# Mutating a minibinder against an immunity protein

The target was an Immunity protein 40 domain-containing protein from Pseudomonadota.

Target sequence: MSDLDLLPKYLADKSISEQEIVLPTAEAIEAIDILESQGYLVLGWEGWVKSSNGVIGHQNAPQGTISLEGLSVASAAQLCRETIQKEAAQWLTSNQGSKDELHICITV

Starting binder: SYSLEAELALAVIEEEREQLEEFIKNNPDPEAVKRVKKRMFFYLKGKIRHLPEEEFQALKELIIDMVMQ

Predicted complex (target, then binder):
Amino acid sequence: MSDLDLLPKYLADKSISEQEIVLPTAEAIEAIDILESQGYLVLGWEGWVKSSNGVIGHQNAPQGTISLEGLSVASAAQLCRETIQKEAAQWLTSNQGSKDELHICITV
Amino acid sequence: SYSLEAELALAVIEEEREQLEEFIKNNPDPEAVKRVKKRMFFYLKGKIRHLPEEEFQALKELIIDMVMQ
């Protein structure tokens, strides 16, 4: 059983991983909203970059958060949304014109 | 064939695997095991994220085998 089973099928089907929740930025924020509404603590997120030829790399991706264990469900979700939005905006600015796609890996 | 940094990360993974096995052997609450596995998964992914992609993926498979059973 993977964490993708916590999401509605239309979101789970967009994950580029079968083992983890790995979604484009907007879909990742939607997944965080759903997980929060169901009472799940999001431990954190990390960035993945999918190149135009399908290769996935981590070294040029946003680092994400440290573990958010100890925060309330609501506080963890809000911190994730805020830092995802900030880091995604920064990544897009730094990678203008790139065909690479930022994805967000969420651990819950 | 692993780099030195990957070998150090393997040692950390093995230590965590042994601690997890000992934790489970003491017949803990299933929810406590789930929380430990999730914390450990996120922690260990962080420890290997700086490695070259091939080593990262190889070590991540070991971590997944350990915690997502």

All structures and binding outcomes here were predicted from modeled complexes, not measured.

## 1. K45L, E53R, Q57N

In the starting binder, the first parent, Lys45 formed salt bridges with target Glu20 and Glu46 and a hydrogen bond with Thr107. Binder Glu53 contacted target Gly57 and His58, while Gln57 had no steady partner. Swapping in K45L, E53R and Q57N gave a far weaker predicted binder. No reliable pose emerged. Losing a positive charge between two glutamates may have hurt, but no mutation was tested alone.

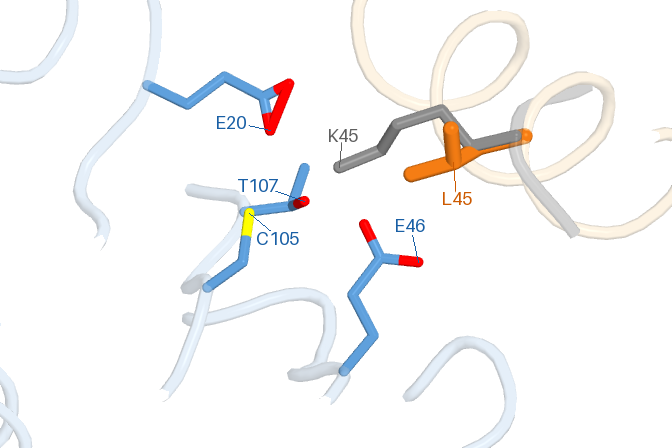
K45L on the parent's pose (old side chain gray, new orange), with target Glu20, Glu46 and Thr107 in blue. Dashes in these pictures mark polar contacts in a single prediction; the description keeps to bonds found in a majority of the models.

## 2. R49A, E53L, Q57R

Binder Arg49 paired with target Glu46 and hydrogen-bonded to the backbone of Gly47, His58 and Pro62. With R49A, E53L and Q57R engineered in, the target was predicted to find the binder a far looser partner. The complex could not be modeled confidently. Alanine and leucine side chains cannot form hydrogen bonds, so either could have contributed.

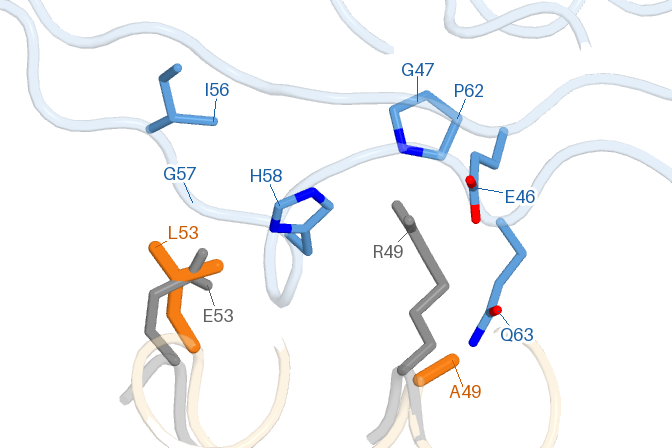
R49A and E53L on the parent's pose, with target Glu46, His58 and Pro62.

## 3. F42M

Binder Phe42 lay against target Gly44, Thr65, Ile66, Ser67 and Thr107. F42M appeared detrimental to predicted binding. Methionine lost the Thr65 and Ser67 contacts, and binder Lys45 lost its hydrogen bond to target Thr107. A flat ring probably covered the surface around the glycine better than a flexible chain.

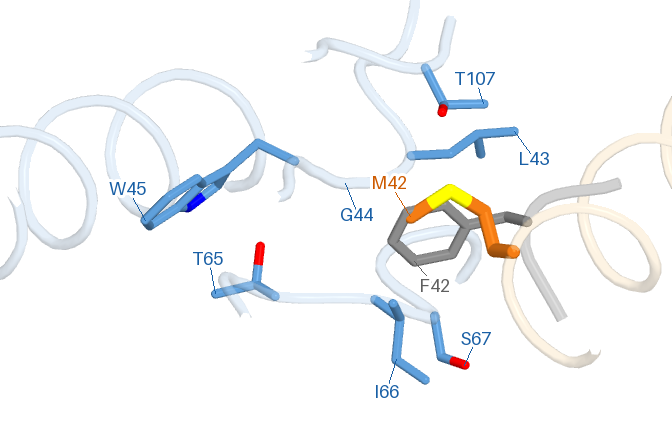
F42M with target Gly44, Ile66 and Thr107.

## 4. K25E, P30S, R39S

Binder Arg39 formed a salt bridge with target Glu69, whereas Lys25 and Pro30 made no lasting contact. Introducing K25E, P30S and R39S left a predicted binder about as good as the parent, which was kept. Ser39 hydrogen-bonded to the same glutamate, suggesting that the charge was dispensable.

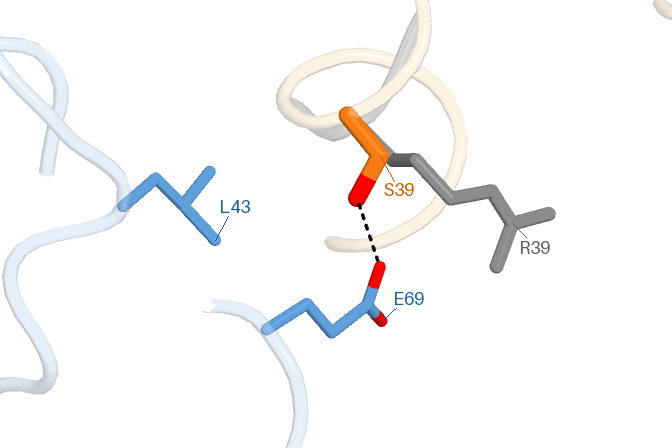
R39S with target Leu43 and Glu69.

## 5. F42Y, K45L, K60M

Binder Phe42 covered the target's Gly44 patch, and binder Lys45 and Lys60 both paired with target Glu20. Carrying F42Y, K45L and K60M, the binder was predicted to be a much looser partner. It found no convincing pose. Removing two charges beside an acidic surface was a plausible cause, though the added hydroxyl could also have interfered.

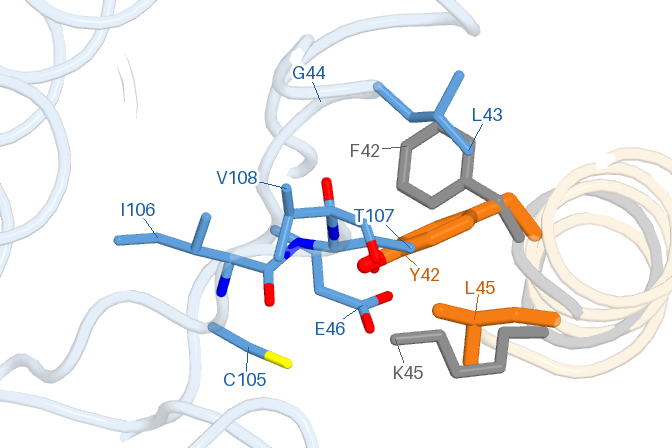
F42Y and K45L on the parent's pose, with target Gly44, Glu46 and Thr107.

## 6. K60V

Lys60 reached target Glu20 from the binder's third helix. K60V alone appeared severely detrimental to computed binding. The binder's placement became uncertain, probably because short, uncharged valine could not replace the salt bridge. Valine is also a poor helix former.

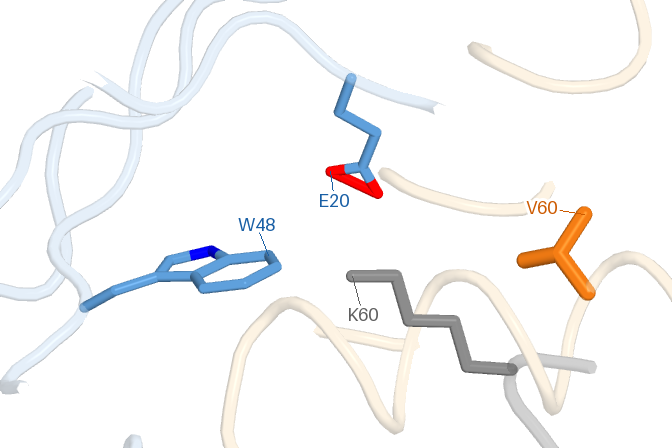
K60V on the parent's pose, with target Glu20 and Trp48.

## 7. K38R, R39L, F41W

Binder Lys38 paired with target Asp3 and hydrogen-bonded to the Val108 backbone. Binder Arg39 and Phe41 met target Glu69 and Glu20, respectively. Swapping in K38R, R39L and F41W left predicted binding about equal, and the parent stayed. Arg38 kept both polar links, Leu39 rested against target Leu43 and Glu69, and Trp41 still covered target Glu20. Each replacement seemingly offered a workable substitute.

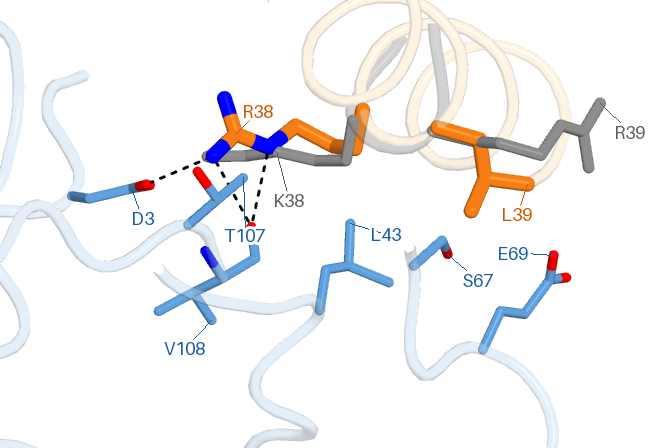
K38R and R39L with target Asp3, Leu43, Glu69 and Val108.

## 8. G46R

Gly46, in the binder's second helix, had no steady contact with the target. With G46R engineered in, the target was predicted to find the binder a tighter partner. Arg46 hydrogen-bonded to the backbone of target Gln63. That bond may explain the gain, and replacing glycine may also have steadied the helix. This mutant became the parent.

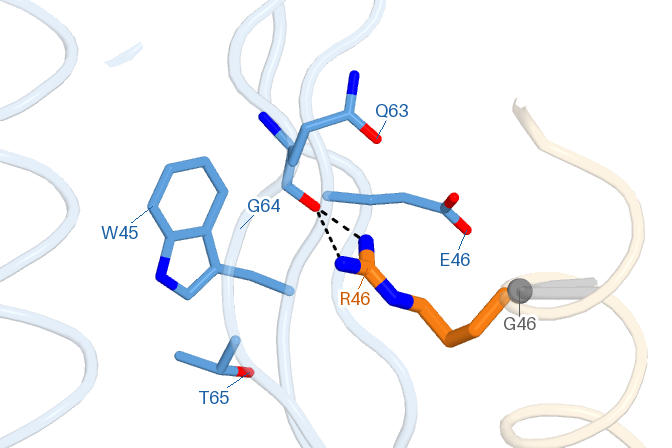
G46R with target Glu46 and Gln63.

## 9. F42Y, R49E, P52N

Binder Phe42 still covered target Gly44, Arg49 now also bonded to target Gln63, and the binder's loop residue Pro52 grazed target His58 and Gln59. Together, F42Y, R49E and P52N appeared highly detrimental to predicted binding. No dependable pose resulted. Glu49 may have been repelled by target Glu46, although its effect was not isolated.

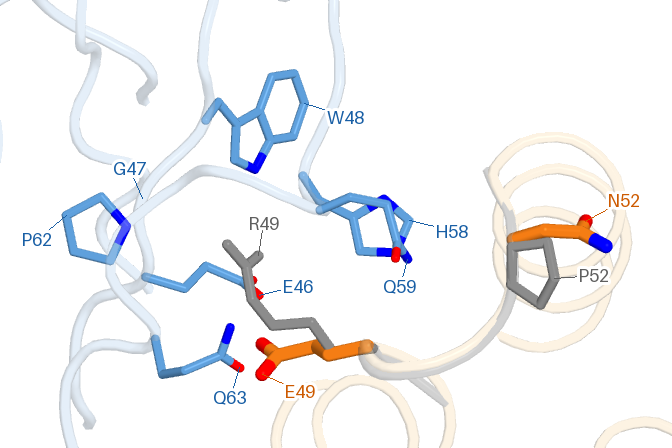
R49E and P52N on the parent's pose, with target Glu46, His58 and Gln59.

## 10. F41H

Binder Phe41 leaned on target Glu20. Swapping in F41H produced a far weaker predicted binder. Histidine only brushed the glutamate, and binder Glu53 stopped packing against target His58. Since tryptophan had been tolerated in mutant 7, the position probably needed a larger, less polar ring than histidine's.

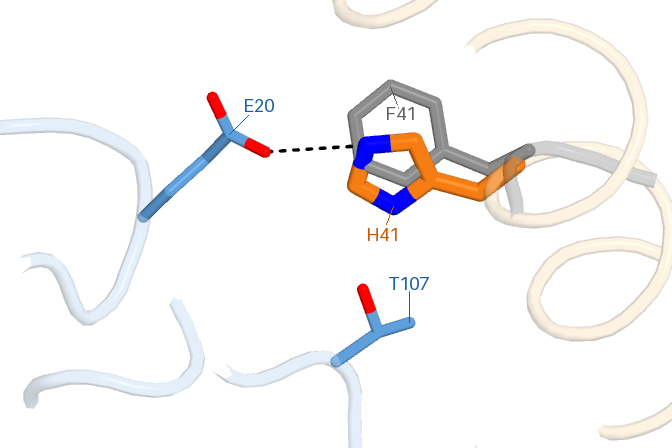
F41H with target Glu20 and Thr107.

## 11. R49Y

Binder Arg49 engaged target Glu46, Gly47, His58, Pro62 and Gln63. With R49Y built in, the binder was predicted to be an essentially unchanged partner, and the mutation was not carried forward. Tyr49 packed against target Glu46, His58 and Gln63 and hydrogen-bonded to the backbone of Gly47, Ala61 and Pro62. The new contacts apparently offset the losses, which included the salt bridges from binder positions 45 and 49 to target Glu46.

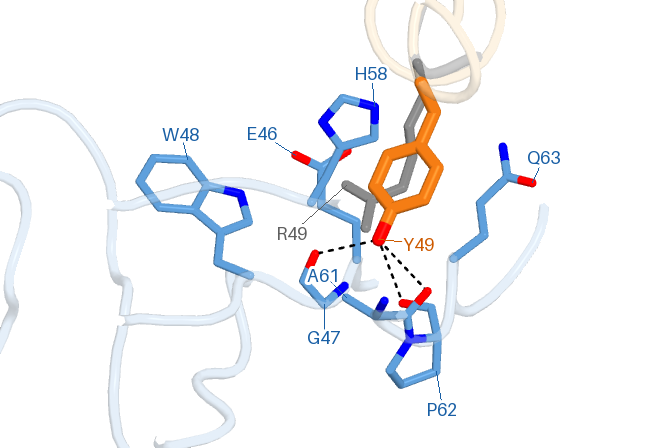
R49Y with target Glu46, Gly47, His58, Ala61 and Pro62.

## 12. R49K

Binder Arg49 spread its hydrogen bonds over target Gly47 and the His58 to Gln63 loop. R49K appeared strongly detrimental to modeled binding. Lysine kept the bonds to target Gly47 and Pro62 but lost those to His58 and Gln63, along with the Glu46 salt bridge. Given the tyrosine result, a broad, flat, hydrogen-bonding group likely mattered more than charge.

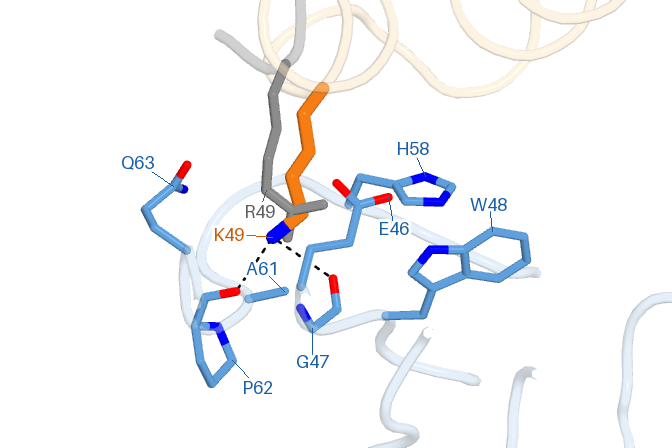
R49K with target Glu46, Gly47, His58 and Pro62.

## 13. F42M, P52Y, K60R

Binder Phe42 sat on target Gly44, Pro52 skimmed target Gln59, and Lys60 paired with target Glu20. Introducing F42M, P52Y and K60R left a much weaker predicted binder. Tyr52 packed against target Gln59, and Arg60 bridged target Glu20 and Glu46. However, Met42 missed target Ser67, binder Phe41 left target Glu20, and two bonds from the binder's backbone to target His58 vanished. F42M, unfavorable in mutant 3, probably explained part of the decline.

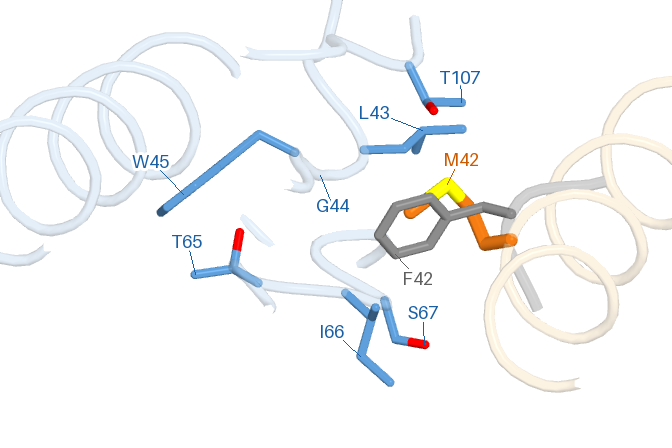
F42M with target Gly44, Ile66, Ser67 and Thr107.

## 14. F56T

Phe56, in the binder's third helix, rested on target His58. With F56T engineered in, the target was expected to find the binder a looser partner. Threonine made no steady contact, and binder Arg49, Leu51 and Glu53 each lost an interaction with that histidine. The ring may have held it in place for its neighbors, a role that new contacts with target Glu46 did not make up for.

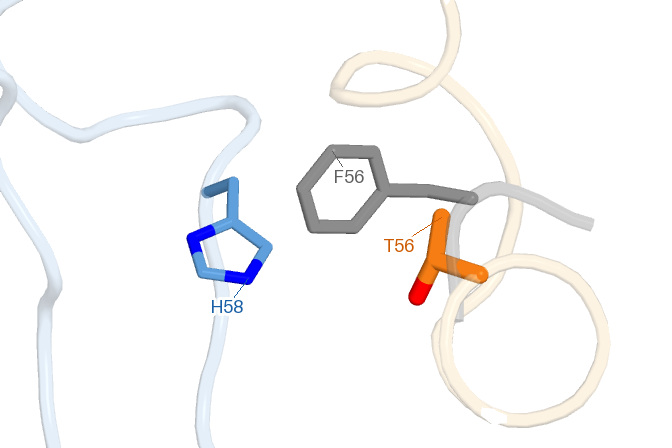
F56T with target His58.

## 15. F42D

Binder Phe42 covered target Gly44, Ile66, Ser67 and Thr107. F42D appeared very damaging to predicted binding. The mutant could not be placed reliably. Aspartate presumably removed the nonpolar packing and brought a negative charge near an already acidic surface.

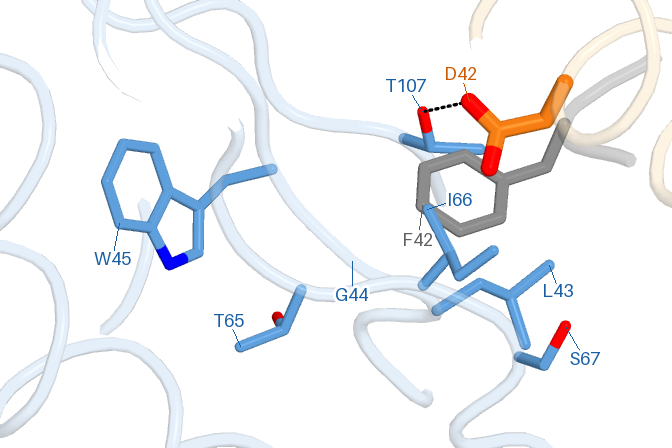
F42D on the parent's pose, with target Gly44, Ile66 and Thr107.

## 16. K38W

Binder Lys38 linked target Asp3 and the Val108 backbone. Swapping in K38W gave a far weaker binder in the prediction. No trustworthy pose was available to explain this, but bulky, rigid tryptophan was probably unable to serve both polar partners.

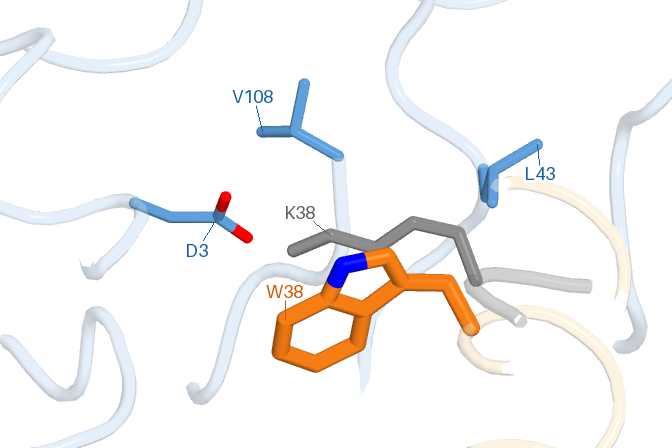
K38W on the parent's pose, with target Asp3 and Val108.

## 17. K34R, K38Q, Q57F

Binder Lys34 and Gln57 lacked steady contacts, while Lys38 held target Asp3 and Val108. With K34R, K38Q and Q57F installed, the binder was predicted to be a tighter partner, and it became the parent. Arg34 and Gln38 both hydrogen-bonded to the target's Val108 backbone, Gln38 also bonded to target Asp3, and Phe57 settled against target Ile56. Binder Glu53 and Met68 gained contacts with target Gln59 and Gln19, respectively. The wider interface likely helped, though no single mutation could be credited.

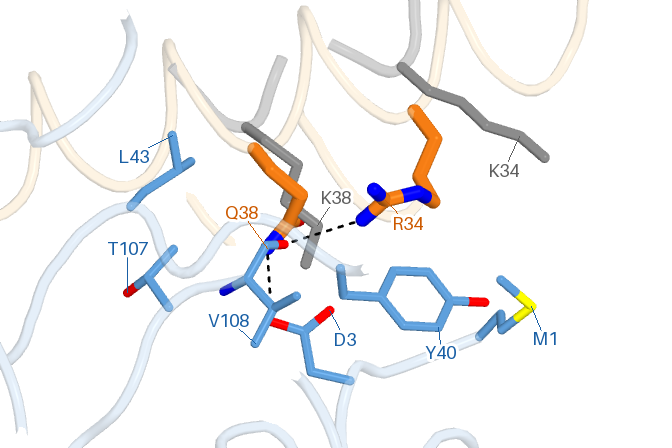
K38Q and K34R with target Asp3 and Val108.

## The final design and what the target wants

Mutant 17, carrying K34R, K38Q, G46R and Q57F, was the best design and was predicted to bind far better than the starting binder.

Final sequence: SYSLEAELALAVIEEEREQLEEFIKNNPDPEAVRRVKQRMFFYLKRKIRHLPEEEFFALKELIIDMVMQ

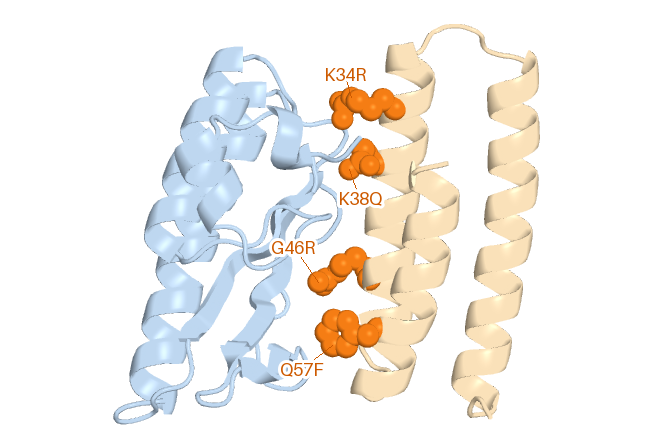
The final complex, with the target pale blue, the binder pale orange and the mutated side chains as orange spheres.

The binder's second and third helices carried the interface. The predictions favored phenylalanine at 42 over target Gly44, a large aromatic at 41 against target Glu20, and phenylalanine at 56 against target His58. They favored keeping Lys60, and probably Lys45, opposite the target's glutamates. Binder position 49 suited arginine or tyrosine, and 46 did better with arginine than glycine. In combinations, position 38 accepted long hydrogen-bond donors, 39 was permissive, and Arg34 and Phe57 extended the interface.

The predictions argued against methionine or aspartate at binder position 42, histidine at 41, threonine at 56, valine at 60, tryptophan at 38 and lysine at 49, where preserving charge alone was not enough.